The target is a Schlafen AlbA-2 domain-containing protein from Thiopseudomonas alkaliphila.

Target sequence: MRIIPYHESLTCEFKSDRWLLPLNTLIEAVICMANGSGGAIYLGVEDNGLISGLHPQHRDLQQLERLVCQYTLPHLVVKIEPLLQDSLVIAQIQIPISSVPIATIDGRYKRRQLQPNGEPECVKYRPTPAELQVDKTRVIGSI

Starting minibinder sequence: MSAEALREIFELLDEVERDYRAQGNEEPLRAIAEDREAVRRGDREALRAIARRYKSINSDLAQVIRRVLAAQ

Predicted complex (target, then binder):
């Protein structure tokens, strides 16, 4: 029984780990989701939904959580849980929507949005000054 | 393909290669070298495959290649 989505969406991204996904790629995917609508990244899943499993060097999921926090500005806390699917271990990276834009430590911003053809994609953007100053749950007072 | 687009593609492939080298993982480097050669030749079918494959690895690279394919 499949316990993860069958297809990618605005809130669901699959990432192959067959070649040990680079940390920079993972951080960008995480901030992309946090700056969008939040959601989950499934590490160890191919683009077509095939379960391929975690790379052995990514077994320490708490270390991955610490690396995500360390390499994001402001520091972003995610929860990463192992899932067993088709006798393979994968990681579900649970990413909250962020009230402020999150950058990589070298100052890059990306967010997940839908392309005109409906497919999700991470795109570069520059937050407005208002976005940098405003909690998404708070109404900006004006005079 | 414009010289600016070609330069940007190679810079992004360099970034991907550096990321894998930093992990001591040389397995993808042969595939990346093949991708560089396909970019140099301008093989449209290979470029489509590269854009699809790199969507999850480096979204900027995938976007540049899709822009190039749309202009041709």
């Amino acid at each position: 029984m499949r316990i993860i989505p069958y297809h990618e969406s605005l809130t669901c991204e699959f990432k192959s780990d067959r070649w040990l996904l680079p940390l920079n790629t993972l951080i960008e995917a995480v901030i992309c989701m946090a700056n969008g609508s939040g959601g989950a990244i499934y590490l160890g899943v191919e683009d077509n939904g095939l379960i391929s499993g975690l790379h052995p060097q990514h077994r320490d999921l708490q270390q991955l959580e610490r690396l995500v926090c360390q390499y994001t500005l402001p520091h972003l806390v995610v929860k990463i849980e192992p899932l067993l699917q088709d006798s393979l271990v994968i990681a579900q990276i649970q990413i909250p929507i962020s009230s402020v834009p999150i950058a990589t430590i070298d100052g890059r911003y990306k967010r997940r949005q839908l392309q005109p053809n409906g497919e999700p994609e991470c795109v570069k953007y520059r937050p407005t000054p208002a976005e940098l100053q405003v909690d998404k749950t708070r109404v900006i007072g004006s005079i | 393909m414009s010289a600016e687009a070609l330069r940007e593609i190679f810079e992004l492939l360099d970034e991907v290669e550096r990321d894998y080298r930093a992990q001591g993982n040389e397995e993808p480097l042969r595939a990346i070298a093949e991708d560089r050669e396909a970019v140099r030749r301008g093989d449209r079918e290979a470029l489509r495959a590269i854009a699809r494959r790199y969507k999850s690895i480096n979204s900027d690279l995938a976007q540049v290649i899709r822009r190039v394919l749309a202009a041709q």

Everything said here about structure and binding comes from computational prediction, not from measurement.

## Mutant 1: I57P+I65L

With I57P+I65L, computed binding rises sharply over the starting design. Binder residue 57, in the loop before helix 4, keeps its backbone hydrogen bond to target T25, while residue 65 in that helix has no steady target contact in either form. Nearby, binder K55 gains a backbone hydrogen bond to target K15, and binder S56 trades its bond to target D47 for contact with target S16 and a bond to its backbone. The salt bridge from binder R66 to target E121 is lost. Proline may stiffen the loop in a useful shape, although its effect is not isolated. This mutant becomes the incumbent, the best design so far.

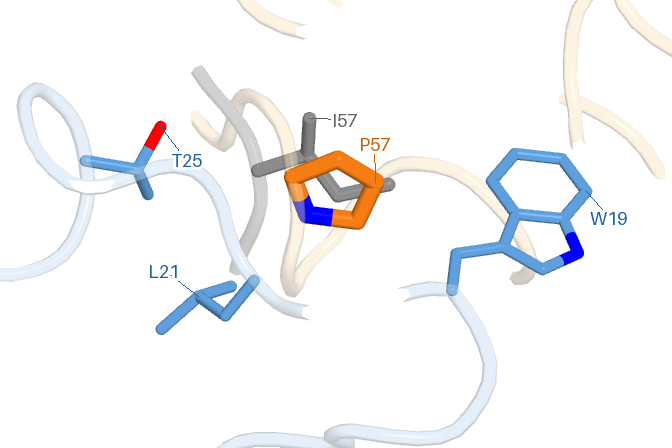
I57P near target W19, L21 and T25, with the old side chain gray, the new one orange and target residues blue. Throughout, dashed lines are the polar contacts of just the one model drawn; the text follows the consensus of the predictions, so the two can differ.

## Mutant 2: D60I

D60I is predicted to be strongly deleterious. In the incumbent, this helix 4 aspartate forms a salt bridge with target K110, which a neutral, hydrophobic isoleucine cannot do. The mutant cannot be placed reliably on the target, suggesting that the charge pair helps anchor the binder.

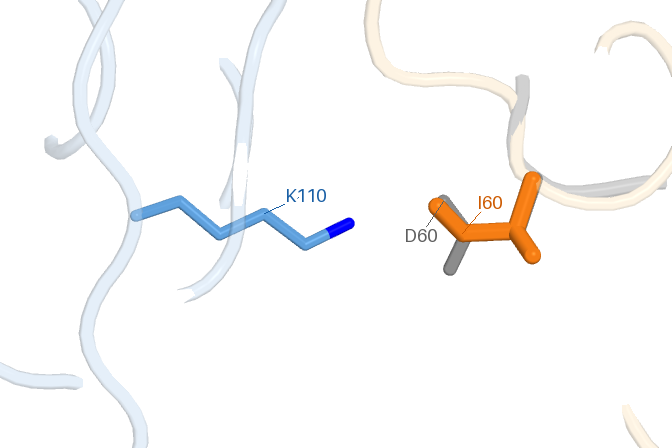
D60I beside target K110, with the mutant laid onto the incumbent's pose.

## Mutant 3: R18E+P28V+A49E+V64I

The combination R18E+P28V+A49E+V64I is predicted to be beneficial. Only position 28, in binder helix 2, has a steady target contact, lying against W19 as either proline or valine. Binder Y20 gains a hydrogen bond to the backbone of target W19 as binder N25 loses one. Valine is a plausible nonpolar partner for the tryptophan ring, but these similar contacts do not reveal which mutation helps. All four pass into the new incumbent.

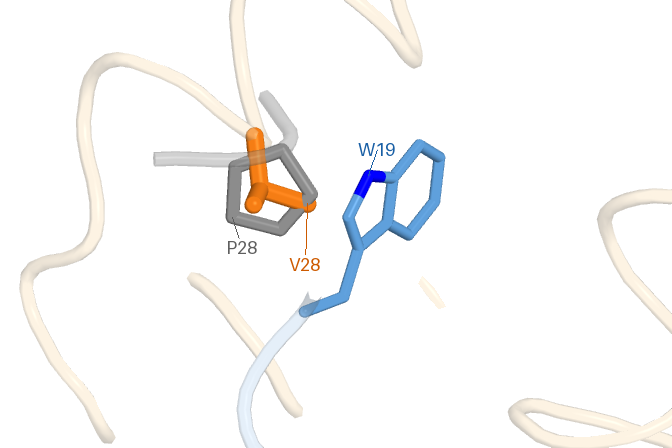
P28V next to target W19.

## Mutant 4: Q23M+P57N

Computed binding goes down with Q23M+P57N. Methionine in binder helix 1 touches target L20 and P22, but lacks the amide with which glutamine bonds to the L20 backbone. Asparagine at binder position 57 retains the backbone bond to target T25 and gives up proline's contact with target W19. Binder Y20 shifts its hydrogen bond from the target's W19 backbone to that of L20, and binder D60 gains a salt bridge with target K124. Either loss may outweigh these gains, and the incumbent stays.

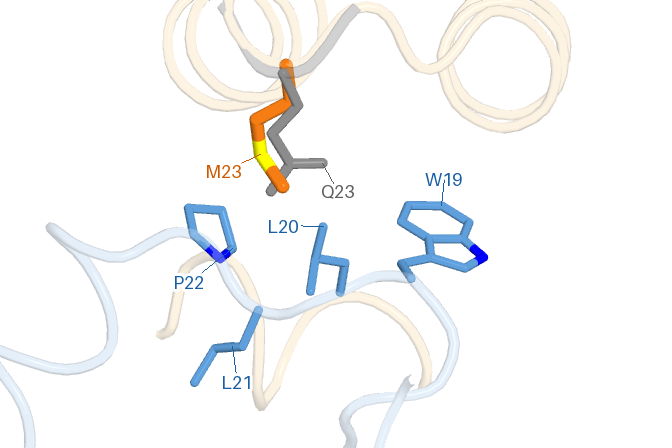
Q23M among target W19, L20, L21 and P22.

## Mutant 5: Y20F+R52M+R53L+K55E

Y20F+R52M+R53L+K55E causes a large fall in computed binding. No dependable pose emerges, so only the incumbent's contacts offer clues. Phenylalanine lacks the hydroxyl with which binder Y20 can bond to the target's W19 backbone. In binder helix 3, R52 grazes target D47, R53 lies against target W19, and K55 pairs with target E8 while touching D47. Removing three positive charges and adding a negative one probably suits this acidic patch poorly.

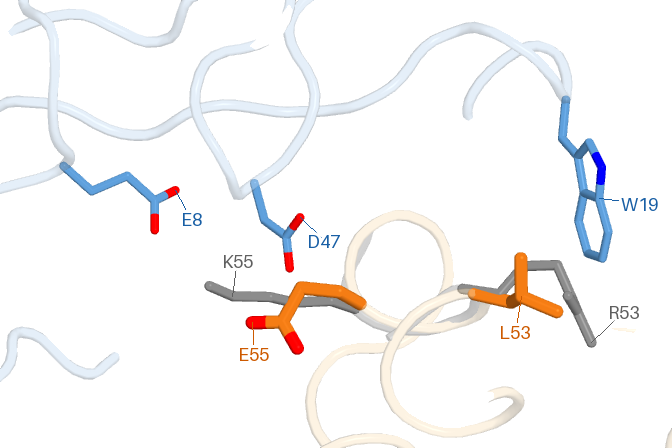
R53L and K55E with target E8, W19 and D47, the mutant superimposed on the incumbent's pose.

## Mutant 6: D19Y+D35E+R53M+K55D

For D19Y+D35E+R53M+K55D, the prediction is strongly deleterious, and the binder's placement is uncertain. In the incumbent, binder D19 in helix 1 touches target P22 and hydrogen-bonds to N24, a site where tyrosine may be too bulky. Binder D35 only brushes target W19. R53M replaces a closer partner of that tryptophan, and K55D again puts an acid where lysine pairs with target E8. Repulsion is a plausible contributor, though no mutation is tested alone.

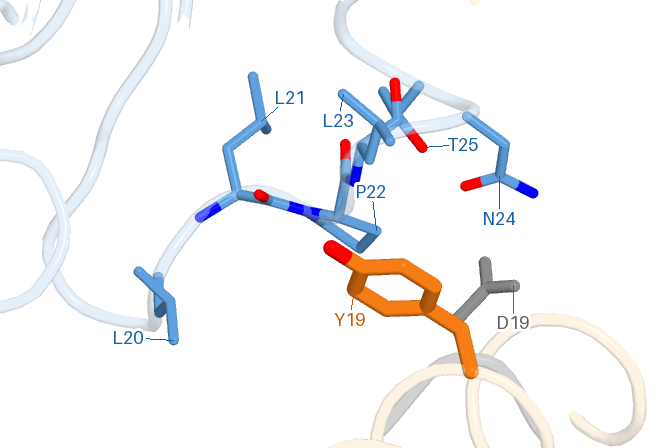
D19Y near target L20 through T25, with the mutant overlaid on the incumbent's pose.

## Mutant 7: Y54H

Y54H alone sends computed binding steeply down. The tyrosine, in binder helix 3, rests against target W19, and with histidine there is no trustworthy pose. A smaller, more polar ring presumably covers the tryptophan less well, so aromatic character in itself appears insufficient.

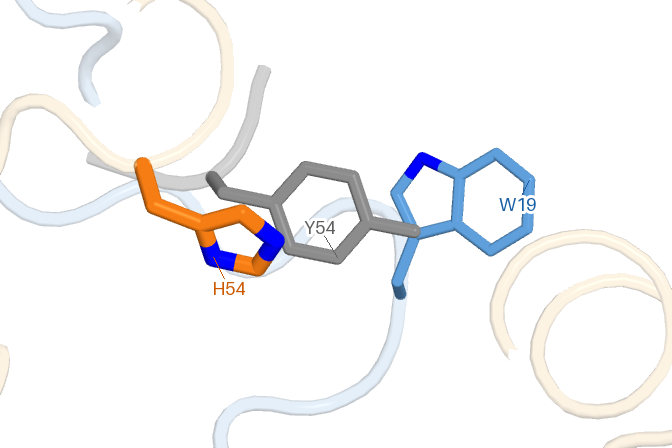
Y54H beside target W19.

## Mutant 8: Q23E+Y54Q

Q23E+Y54Q is predicted to be highly deleterious, leaving the complex poorly defined. Glutamate keeps the shape of binder Q23 but cannot donate a hydrogen bond to the backbone of target L20. Glutamine at binder position 54 removes the ring that meets target W19. Given the result for Y54H, that second change could be enough.

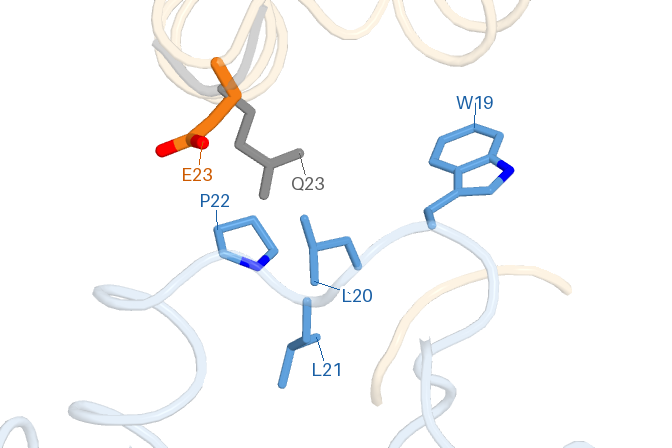
Q23E with target W19, L20, L21 and P22, the mutant laid onto the incumbent's pose.

## Mutant 9: Y20W+I32V

Computed binding drops markedly for Y20W+I32V, which has no reliable pose. Binder Y20 sits against target W19 and P22 and bonds to the W19 backbone. Tryptophan is larger and holds its hydrogen-bond donor elsewhere, so it may not fit. Valine also shortens binder I32, a helix 2 residue at the edge of target W19.

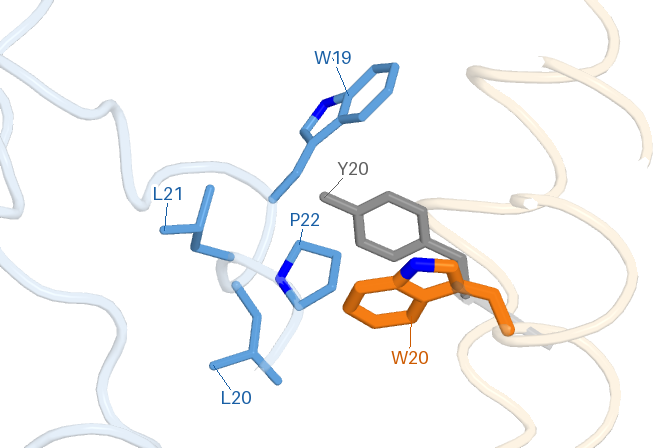
Y20W with target W19, L20, L21 and P22, the mutant superimposed on the incumbent's pose.

## Mutant 10: Y20I+A31E+I32M+K55E

The predicted effect of Y20I+A31E+I32M+K55E is severely deleterious, and the binder finds no convincing position. Around target W19, the mutations remove the ring and hydroxyl of binder Y20, replace the small A31 of helix 2 with a charged side chain, and reshape I32. K55E once more sets an acid near target E8 and D47. Any of these could contribute.

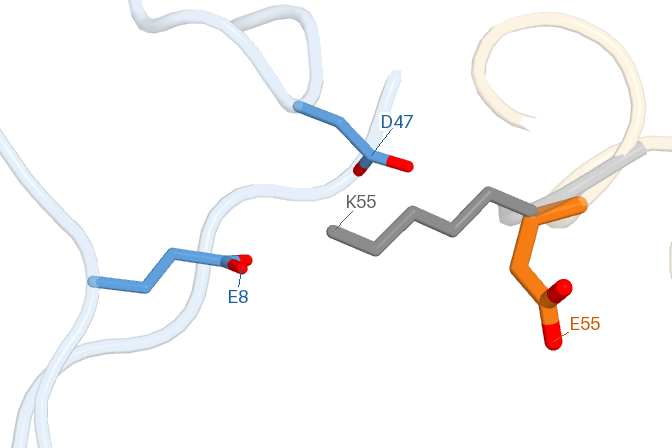
K55E near target E8 and D47.

## Mutant 11: D19S+Q23L

With D19S+Q23L, computed binding goes far down and the pose becomes uncertain. Serine may be too short to reproduce the contacts of binder D19 with target P22 and N24. Leucine, like methionine and glutamate before it, cannot donate the hydrogen bond that binder Q23 makes to the target's L20 backbone. Helix 1 seems to need its polar contacts, even beside these nonpolar residues.

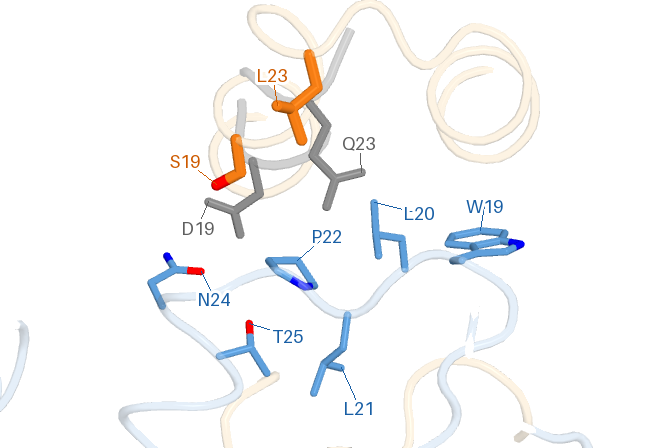
D19S and Q23L with target W19, L20, L21, P22, N24 and T25, the mutant overlaid on the incumbent's pose.

## Mutant 12: D35T+Y54L

D35T+Y54L also lowers computed binding greatly, with no well-defined complex. Binder D35 has only glancing contact with target W19, making the loss of binder Y54 the likelier cause. Leucine is hydrophobic but lacks a broad, flat face to present to the tryptophan.

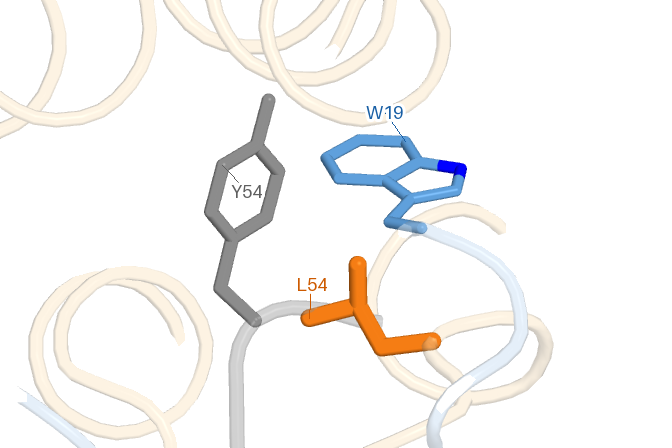
Y54L beside target W19, with the mutant laid onto the incumbent's pose.

## Mutant 13: D19N+Y54K

A strongly deleterious prediction follows from D19N+Y54K, again without a credible pose. Asparagine preserves the size and polarity of binder D19 near target P22 and N24, whereas lysine replaces the ring of binder Y54 with a flexible, charged chain. Every substitution tried at 54 accompanies a large loss, so this mutant says little about D19N itself.

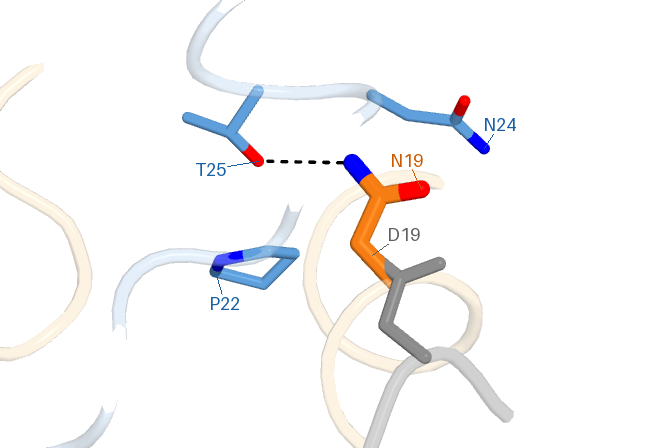
D19N near target P22, N24 and T25.

## Mutant 14: S59D

Computed binding goes up with S59D. The serine in binder helix 4 has no steady target contact in the incumbent, and the aspartate merely brushes target C122. Its neighbors change more: binder D60 gains a salt bridge with target K124, and binder Q63 bonds to the C122 backbone. In exchange, D60 approaches the like-charged target E28, and binder Y20 loses its hydrogen bond to the target's W19 backbone. The added negative charge may help seat helix 4 near the target's lysines. S59D is carried forward into the new incumbent.

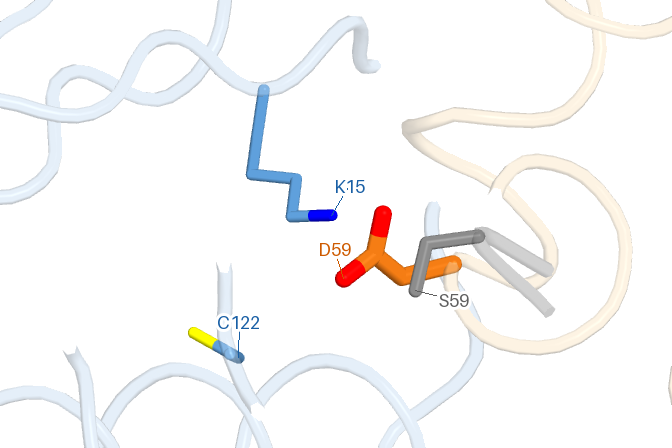
S59D with target K15 and C122.

## Mutant 15: R53Y+Q63A

R53Y+Q63A is predicted to be very deleterious. Tyrosine at binder position 53 does not keep arginine's contact with target W19, and binder A31 and I32 lose theirs too. Alanine at binder position 63 cannot bond to the backbone of target C122. Binder D59 now pairs with target K15 but lies near the like-charged E13, and binder S56 gains a backbone bond to K15. The binder appears to loosen around the tryptophan while losing a helix 4 attachment, and the incumbent is retained.

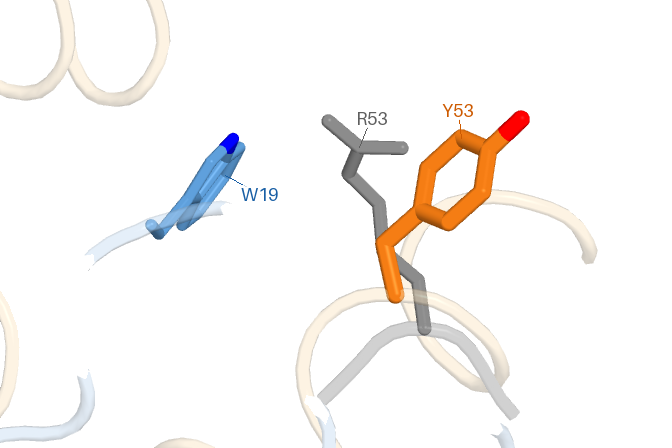
R53Y near target W19.

## Mutant 16: P57I+Q63R

P57I+Q63R brings computed binding down. The restored isoleucine matches proline's contacts with target W19 and T25, while arginine keeps the bond to the target's C122 backbone and adds a salt bridge with E121. Binder D59 also pairs with target K15. The backbone bond to K15, however, passes from binder K55 to S56, undoing a gain of mutant 1. The extra salt bridges do not explain the decline; an altered loop shape might, although the two mutations are not separated.

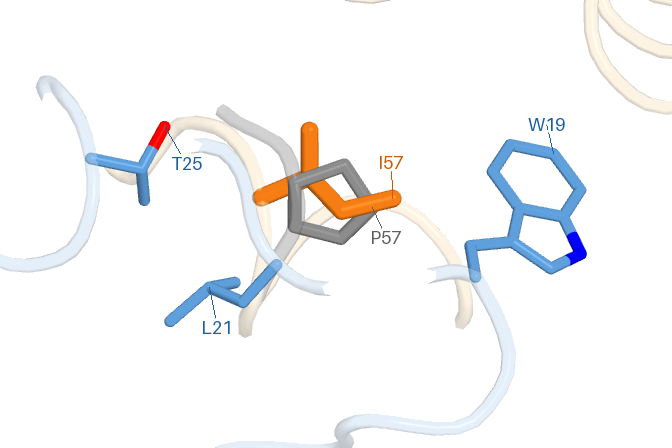
P57I with target W19, L21 and T25.

## What the target asks of a binder

The best design is mutant 14, carrying R18E+P28V+A49E+I57P+S59D+V64I+I65L. Its interface is confidently modelled, and its predicted binding is far above that of the starting design.

Final sequence: MSAEALREIFELLDEVEEDYRAQGNEEVLRAIAEDREAVRRGDREALREIARRYKSPNDDLAQILRRVLAAQ

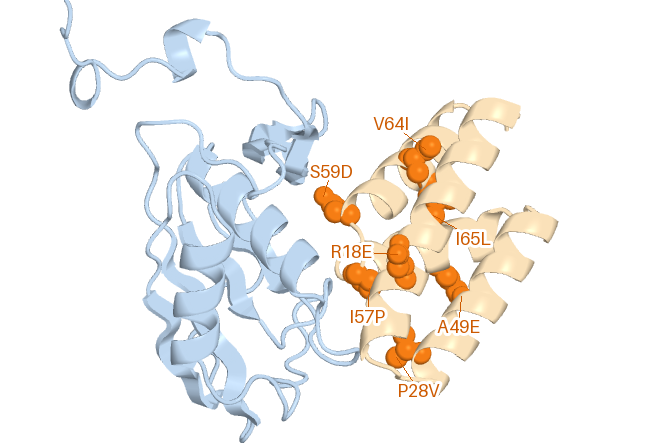
The final complex, with the target pale blue, the binder pale orange and side chains that differ from the start as orange spheres.

Above all, the predictions favor enclosing target W19. The binder does this with aromatic Y20 and Y54, nonpolar V28, A31, I32 and P57, and the long side chain of R53. The evidence is clearest for tyrosine at 54, where even histidine alone is predicted to be strongly deleterious.

Around this center, the predictions favor polar side chains matched to their partners. Binder D19 lies against target P22, Q23 bonds to the target's L20 backbone, and a positive K55 faces target E8 and D47. The binder's S56 and P57 loop holds target K15, S16 and T25. In helix 4, acids at 59 and 60 are each supported by a single mutation, with D60 bridging target K110 and K124, while Q63 bonds to the target's C122 backbone.

The predictions argue against losing the tyrosine at binder position 54 or the charge at 60. With less certainty, because these changes occur only in combinations, they also disfavor an acid at 55, a non-donor at 23, and replacement of D19, Y20, R53, P57 or Q63. Extra salt bridges alone do not ensure better computed binding.